Biochemist: The target is U6 snRNA-associated Sm-like protein LSm4, from Basidiomycota: MTVLTLIEERGRAQLVELKNGETFNGHLVACDNFMNLTIKEVYQTSADGERFWKLPEAYIRGNNIKYIRVAEQ

The starting nanobody, numbered sequentially along its chain, is: QVKLQESGGGLVQPGESLTLSCAVSVRDFSAYRLGWYRQAPGKQREMVASITLFGVTYYLDSVKGRFTVSRDNTKNTVKLQMNSLKPEDTAIYYCNAKTLEDGEQVDYWGQGTQVTVSS

Structure prediction before any mutation:
């Protein structure tokens, strides 16, 4: 996934998995040249899937990202 | 009042399949994270499978590839397809629903359904 592709996906729901196994689901607001993301209305899930939290916004460092998947709705 | 009702448990032979279903009586099912836990005699309850609001799934390592969790937001159901069952899968299986109330995670549980895999 490139920075240019992510810019086109702003406003769309994203699933972001970190290298530590945590996941973040929310709407992409901003992406910089280093793949650092700002996402809104975020559900954060623990690596084991048992705990979750809702955050109004999250900043995710690109260096921590394992993968990003675009959700249709 | 949140109500969870499991069904589909029973006695099967090793290698056979079962499908568990859980009907969840709630106002906004799409806001819930759903899952299945199990507890065997003398053991601690463990998470078997979970599915998020967005369809992301989590599995216990020992069931990965054999069990599949799914949700149907139109029927307010969560299902567990259990294939290639082994005697070690014998347990009471509990439906679980998780939501946030005032920013805090709250868990709701069904009464459980017995799954027995004969040896």
């Amino acid at each position: 996934m490139t920075v240019l592709t992510l810019i086109e996906e702003r406003g769309r729901a994203q699933l972001v998995e970190l290298k530590n196994g945590e996941t973040f689901n929310g709407h992409l607001v901003a992406c910089d040249n280093f793949m650092n993301l700002t996402i809104k209305e975020v559900y954060q899930t623990s690596a084991d899937g048992e705990r979750f939290w809702k955050l109004p916004e999250a900043y995710i460092r690109g260096n921590n990202i394992k993968y990003i998947r675009v959700a249709e709705q | 009042q949140v109500k969870l009702q499991e069904s589909g448990g029973g006695l099967v032979q090793p290698g056979e399949s079962l499908t568990l279903s859980c009907a969840v009586s709630v106002r906004d099912f799409s806001a819930y994270r759903l899952g299945w836990y199990r507890q065997a005699p003398g053991k601690q309850r463990e998470m078997v499978a979970s599915i998020t609001l967005f369809g992301v799934t989590y599995y216990l390592d020992s069931v990965k590839g054999r069990f599949t969790v799914s949700r149907d937001n139109t029927k307010n159901t969560v299902k567990l397809q259990m294939n290639s069952l082994k005697p070690e899968d014998t347990a009471i299986y509990y439906c679980n629903a998780k939501t946030l109330e005032d920013g805090e995670q709250v868990d709701y549980w069904g009464q459980g359904t017995q799954v027995t895999v004969s040896s």

Structural biologist: Every structure and binding outcome here is computed, not measured.

Biochemist: In the first trial, is T99R with Q105Y favourable for binding?

Structural biologist: No, it is predicted to be unfavourable. In the binder's CDR3, Thr99 only grazes target Phe52, while Gln105 lies against target Arg51 and Phe52 and hydrogen-bonds to the Glu50 and Phe52 backbone. The variant cannot be placed reliably, and neither mutation can be singled out.

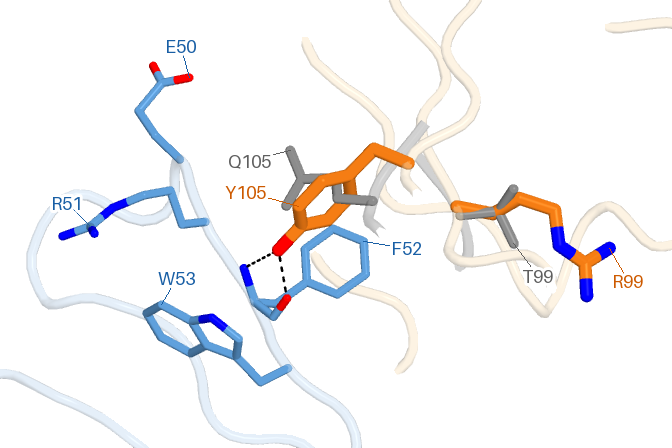
T99R and Q105Y by target Glu50, Arg51 and Phe52, with old side chains gray, new ones orange and target residues blue. Each close-up shows one of several predicted models, with close polar atoms joined by dashes; the text counts only contacts that most of the models share.

Biochemist: True or false: Y58W with L100P would cost some binding.

Structural biologist: True, a loss is predicted. In CDR2, Tyr58 hydrogen-bonds to target Thr23 and touches Thr45 and Gly49; tryptophan instead bonds to the Ala47 backbone and touches Asp48 and Gly49. Proline in CDR3 adds target Tyr43 and Trp53 to Leu100's partners, Phe52 and Lys54. Neighbouring hydrogen bonds rearrange too, obscuring the cause.

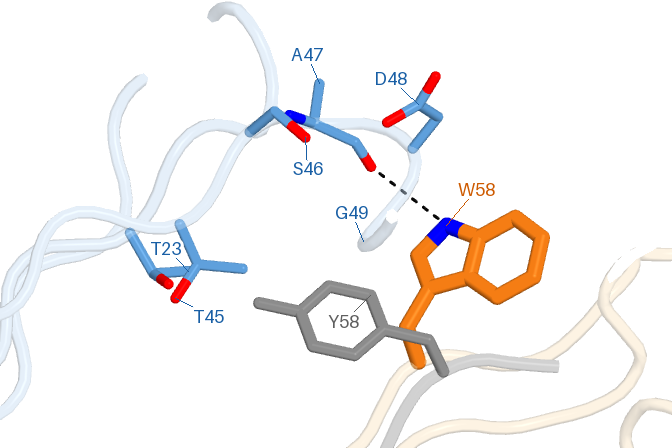
Y58W near target Thr23, Thr45 and Ala47.

Biochemist: Were the binder to carry Y58F, how would it fare?

Structural biologist: Likely on par with the parent sequence. Phenylalanine loses the hydrogen bond to target Thr23 but still rests on Thr45 and Gly49, suggesting that the hydroxyl is dispensable.

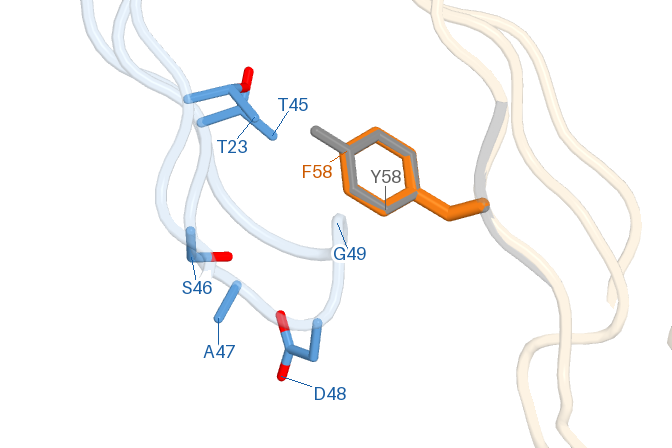
Y58F near target Thr23, Thr45 and Gly49.

Biochemist: Is R33H with K98Y a favourable change?

Structural biologist: No, predicted binding is far worse. Arg33 in CDR1 hydrogen-bonds to target Thr45 and touches Phe52, while Lys98 in CDR3 lies against target Glu50 and Phe52. No dependable arrangement emerges for the variant. Replacing long, flexible, positive side chains with rings may fit poorly near that glutamate.

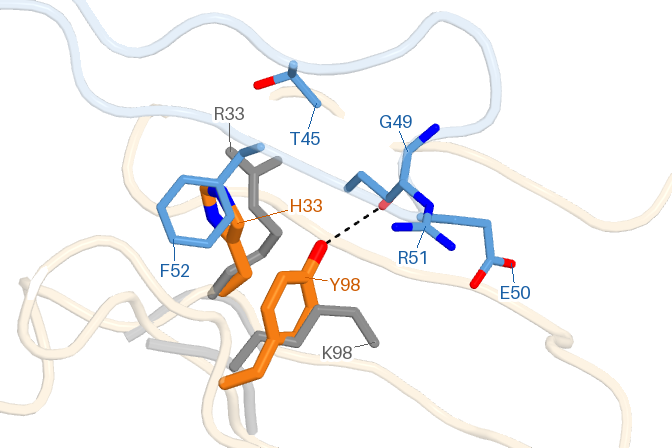
R33H and K98Y near target Thr45, Glu50 and Phe52.

Biochemist: True or false: L53A with Y58I would weaken binding.

Structural biologist: False; predicted binding holds about level. Alanine gives up the contact between CDR2's Leu53 and target Tyr43, and isoleucine only brushes the target's Ala47–Gly49 loop. The binder's framework Met47 gains a contact with Gly49, which might compensate. The parent sequence stays unchanged.

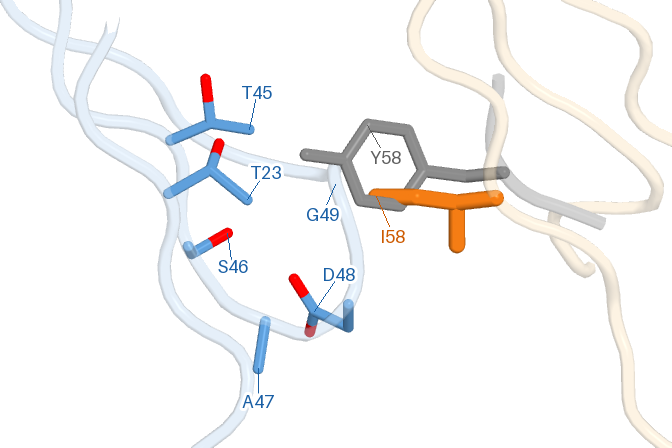
Y58I near target Ala47, Asp48 and Gly49.

Biochemist: How would a binder carrying L100Y fare?

Structural biologist: Likely worse than the parent sequence. Leu100 sits against target Phe52 and Lys54, whereas the tyrosine variant has no trustworthy placement. A ring tipped with a polar hydroxyl may not suit this largely nonpolar patch.

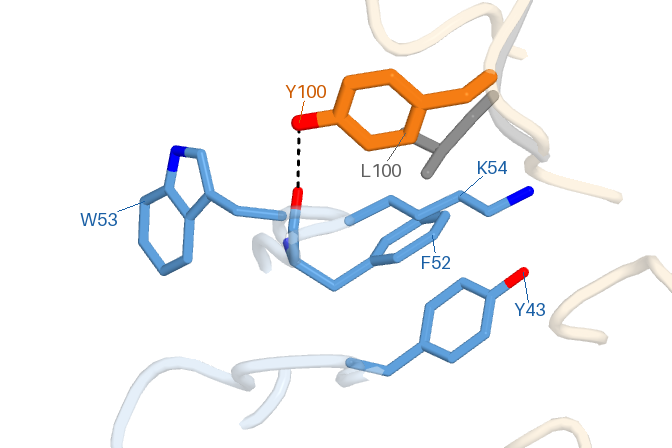
L100Y near target Phe52, Trp53 and Lys54.

Biochemist: Does Y58N favour binding?

Structural biologist: No, it is unfavourable in the model. Asparagine loses Tyr58's contacts with target Thr23 and Thr45 and merely skims the Ala47–Gly49 loop. Isoleucine skims it too and is tolerated alongside L53A, so the difference may be asparagine's polarity.

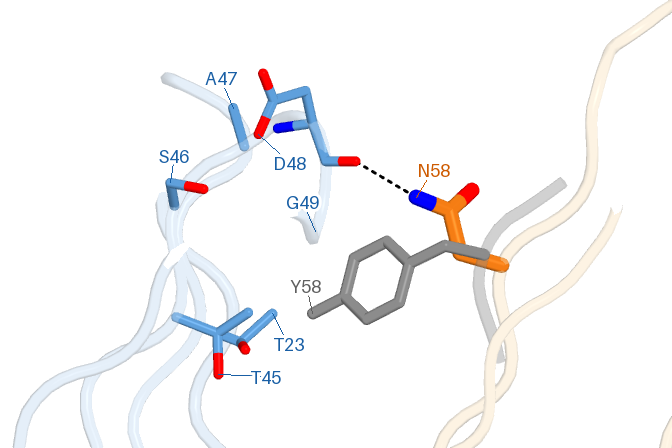
Y58N near target Thr23, Thr45 and Gly49.

Biochemist: True or false: K98R would cost some binding.

Structural biologist: False; a gain is predicted, and K98R enters the parent sequence. Lysine simply rests against target Glu50 and Phe52. Arginine keeps Phe52 and adds a salt bridge and a backbone hydrogen bond with Glu50, plausibly because its guanidinium offers a broader set of donors. Binder Arg33 now pairs with Glu50 too, and Leu53 and Leu100 reach target Phe52 and Trp53 respectively, though Arg33 and Tyr58 lose their bonds to the target's threonines.

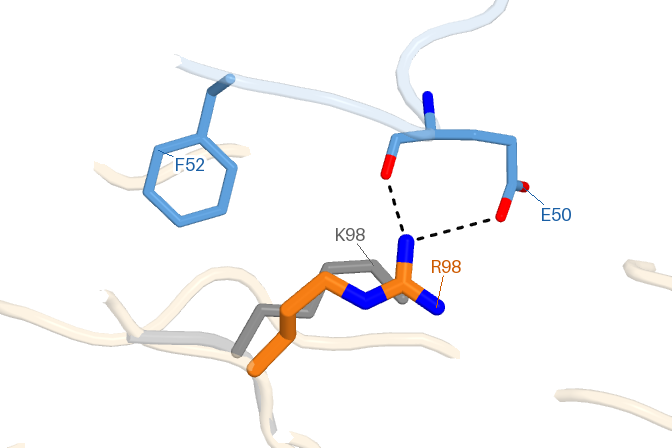
K98R beside target Glu50 and Phe52.

Biochemist: Were it to carry R98S and L100W, how would it compare?

Structural biologist: Likely on par, so neither is kept. Serine gives up the bonds to target Glu50 and only grazes Phe52, while tryptophan covers Phe52, Trp53 and Lys54 as leucine does. Its larger surface, or new hydrogen bonds from binder Ser50 and Tyr58, may offset the loss.

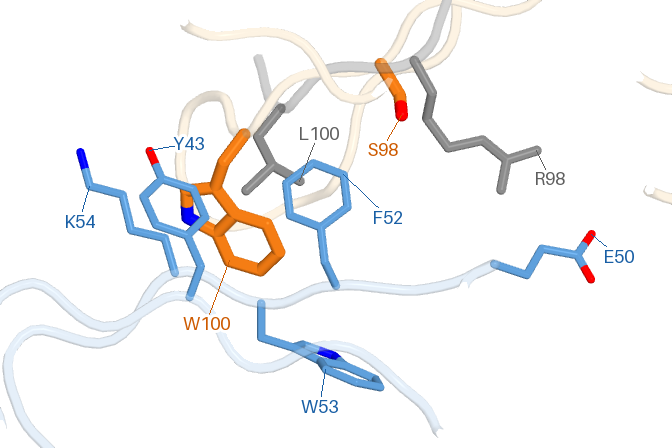
R98S and L100W near target Glu50, Phe52 and Trp53.

Biochemist: Is R33I with D107A favourable?

Structural biologist: No, the prediction is far worse. Arg33 bonds to the target's Gly49 backbone, pairs with Glu50 and touches Phe52; Asp107 in CDR3 has no lasting target contact. The variant's placement is uncertain. Short, branched isoleucine may lack the reach, but D107A could also disturb its own loop.

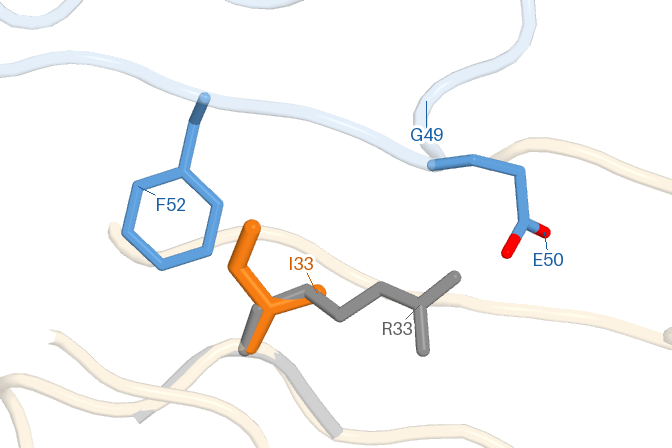
R33I near target Gly49, Glu50 and Phe52, with the variant laid onto the earlier design's pose.

Biochemist: True or false: F54Y would lose some binding.

Structural biologist: True, according to the prediction. Either ring at this CDR2 position lies against target Asn25 and Tyr43, but with tyrosine the binder shifts. The contacts don't explain the loss; perhaps the hydroxyl is hard to accommodate.

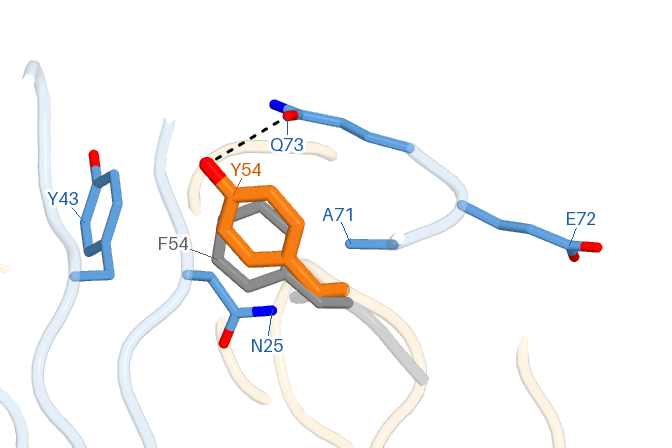
F54Y beside target Asn25 and Tyr43.

Biochemist: How would L53Y with Y58V fare?

Structural biologist: Likely far worse than the parent sequence. There, Leu53 meets target Tyr43 and Phe52, and Tyr58 lies along Asp48 and Gly49. Enlarging one and shrinking the other leaves no reliable model of the complex.

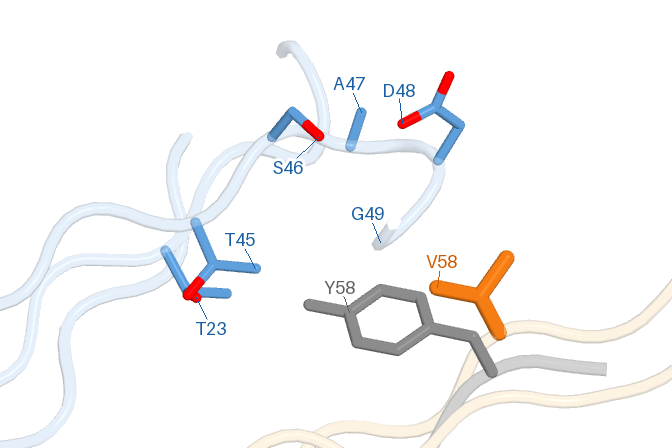
Y58V near target Thr45, Asp48 and Gly49.

Biochemist: Is L53Y alone favourable?

Structural biologist: No, it is predicted to be worse. Tyrosine keeps neither of leucine's aromatic partners, and binder Phe54 also loses target Tyr43, so the ring may be too bulky. The milder loss suggests that Y58V adds harm in the preceding trial.

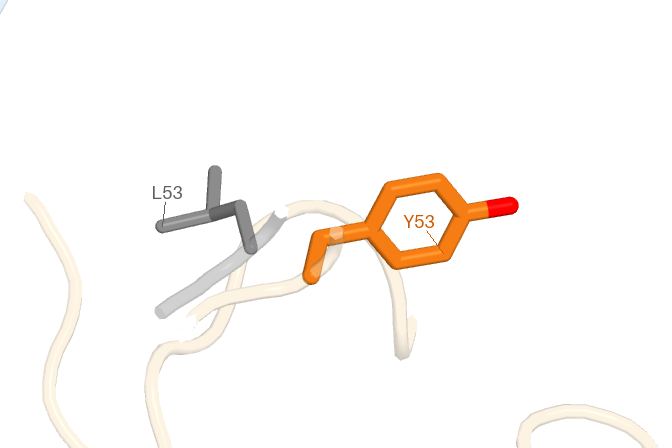
L53Y, with the old binder laid onto the new pose and no target residue close enough to draw.

Biochemist: True or false: Y58R with L100F would cost binding.

Structural biologist: True, and the predicted loss is large. Tyr58's contacts with target Asp48 and Gly49, and Leu100's with Phe52, Trp53 and Lys54, give way to an uncertain placement. Arginine might seem a match for the acidic loop, but nothing shows such pairing, and either mutation could be responsible.

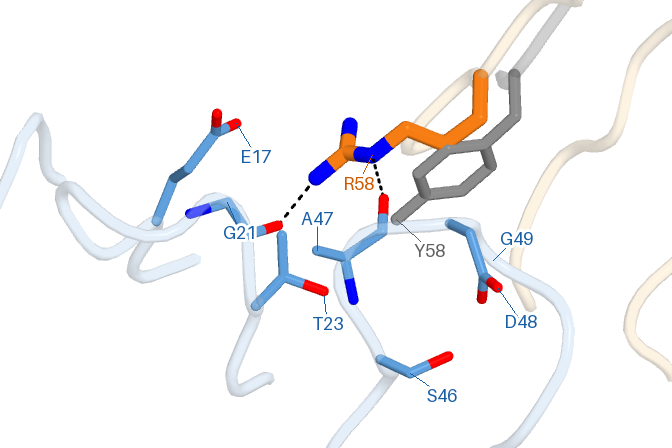
Y58R near target Thr23, Asp48 and Gly49.

Biochemist: Were the binder to carry R33M and T52N, how would it fare?

Structural biologist: Likely better, and both join K98R in the parent sequence. Methionine trades Arg33's polar bonds for a fit against target Thr45, Gly49 and Phe52. In CDR2, Thr52 only grazes target Thr45, whereas asparagine's amide hydrogen-bonds to it and to Asn25. Binder Ser50 and Tyr58 bond to the Gly49 backbone and Thr23 respectively. Neither residue 33 nor Arg98 now forms a salt bridge with Glu50, so charge pairing seems optional. The mutations share the credit.

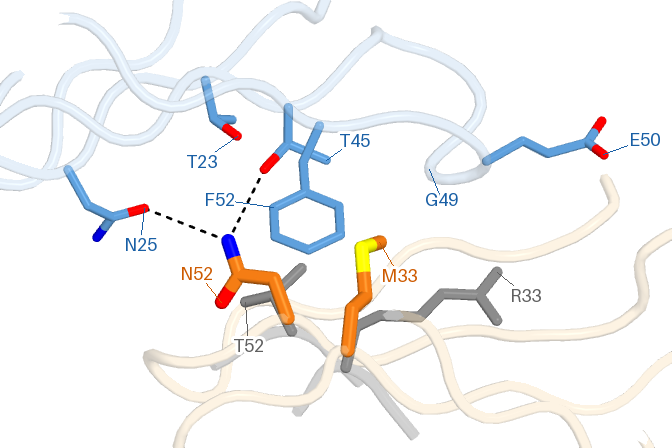
R33M and T52N near target Asn25, Thr45, Gly49 and Phe52.

Biochemist: Is L53G a favourable change?

Structural biologist: No, predicted binding falls sharply. Glycine loses target Tyr43 and Phe52, and binder Asn52 loses its bond to Thr45. Alanine also lacks contact yet is tolerated in an earlier background, so glycine's flexibility may be unsettling CDR2.

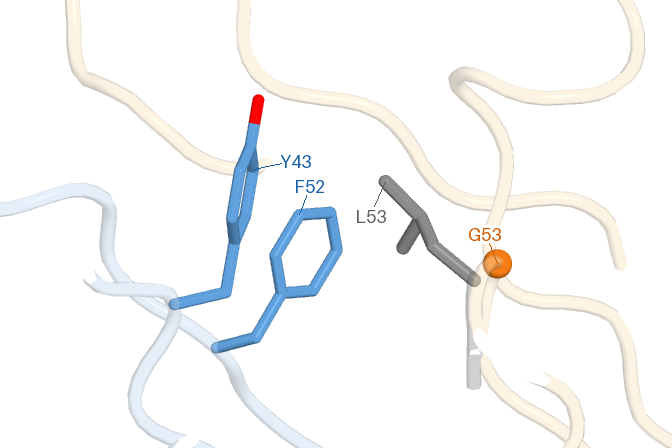
L53G near target Tyr43 and Phe52.

Biochemist: True or false: L100S would weaken binding.

Structural biologist: True, in the model. Serine keeps target Phe52 but loses Trp53 and Lys54, and binder Gln105 loses its bond to the Glu50 backbone. A small polar side chain probably covers too little of this patch.

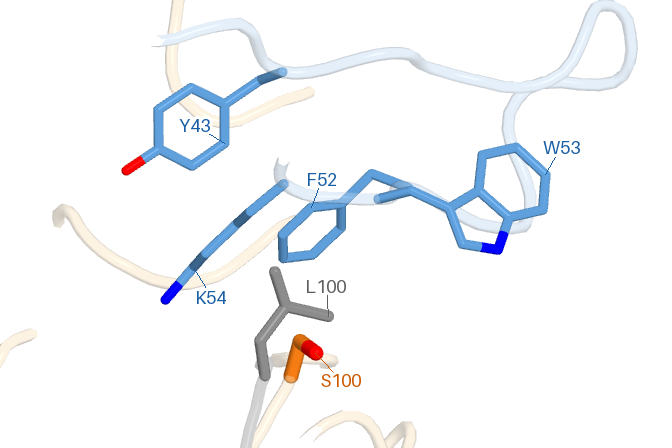
L100S near target Phe52, Trp53 and Lys54.

Biochemist: How would S50E with F54I compare?

Structural biologist: Likely far worse than the parent sequence. The binder docks differently: isoleucine meets target Leu28, Val29 and Ala30 instead of Asn25 and Tyr43, and glutamate loses the bond from CDR2's Ser50 to the Gly49 backbone. Repulsion from target Asp48 and Glu50 is plausible, as is the lost ring.

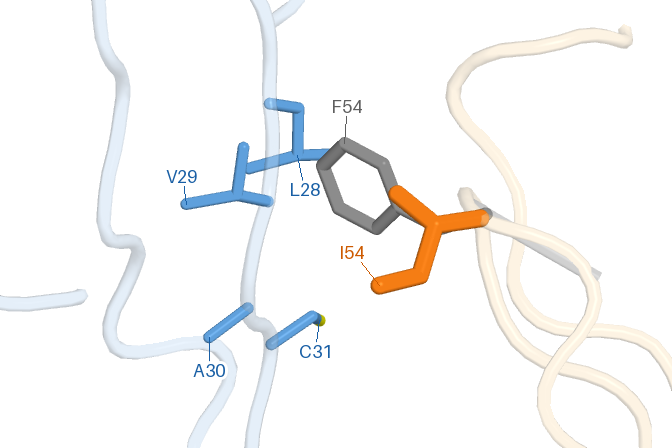
F54I near target Leu28, Val29 and Ala30, with the old binder laid onto the new pose.

Biochemist: Is T99V with Q105N favourable?

Structural biologist: Yes, it is predicted to be favourable, and both are kept. Valine, like threonine, only brushes target Phe52. The shorter asparagine retains Gln105's bond to the Phe52 backbone, drops the one to Glu50, and leans on Arg51 instead of Phe52. These contacts don't clearly explain the gain or assign it to either mutation.

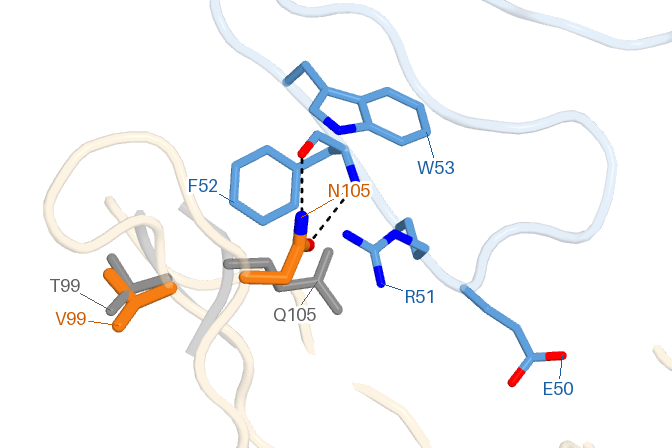
T99V and Q105N near target Glu50, Arg51 and Phe52.

Biochemist: Which design is best overall?

Structural biologist: That one, carrying R33M, T52N, K98R, T99V and Q105N. Its predicted binding is far better than the starting nanobody's, and its interface is modelled with confidence. Its sequence is: QVKLQESGGGLVQPGESLTLSCAVSVRDFSAYMLGWYRQAPGKQREMVASINLFGVTYYLDSVKGRFTVSRDNTKNTVKLQMNSLKPEDTAIYYCNARVLEDGENVDYWGQGTQVTVSS

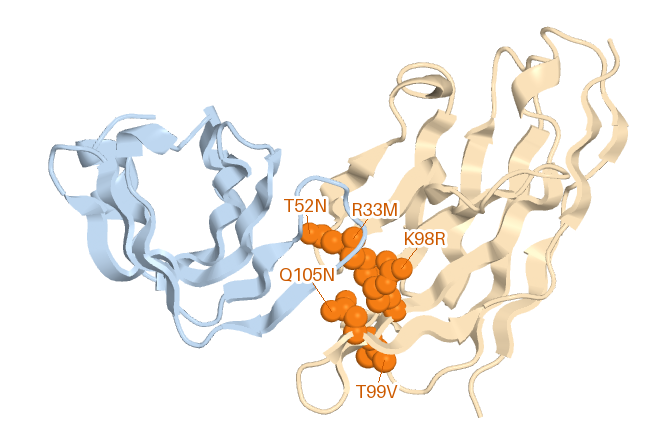
The final complex, with the target pale blue, the binder pale orange and side chains that differ from the start as orange spheres.

Biochemist: What does this target want from a binder?

Structural biologist: The predictions favour nonpolar cover around target Phe52, supplied by binder Met33, Leu53 and Leu100, with Leu100 extending over Trp53 and Lys54. They favour phenylalanine at binder position 54, against target Asn25 and Tyr43, and tyrosine at 58, beside Thr45 and Gly49, although phenylalanine and, in one pairing, isoleucine are tolerated there.

Around that core, they favour hydrogen bonding: binder Arg98 and framework Tyr37 to target Glu50, Ser50 to the Gly49 backbone, Asn52 to Asn25 and Thr45, and Asn105 to the Phe52 backbone. Met33 with Asn52, and Val99 with Asn105, are supported only as pairs.

They disfavour glycine or tyrosine at binder position 53, tyrosine at 54, asparagine at 58, and serine or tyrosine at 100. Glutamate at 50 and histidine or isoleucine at 33 also look risky, though each appears only alongside another mutation.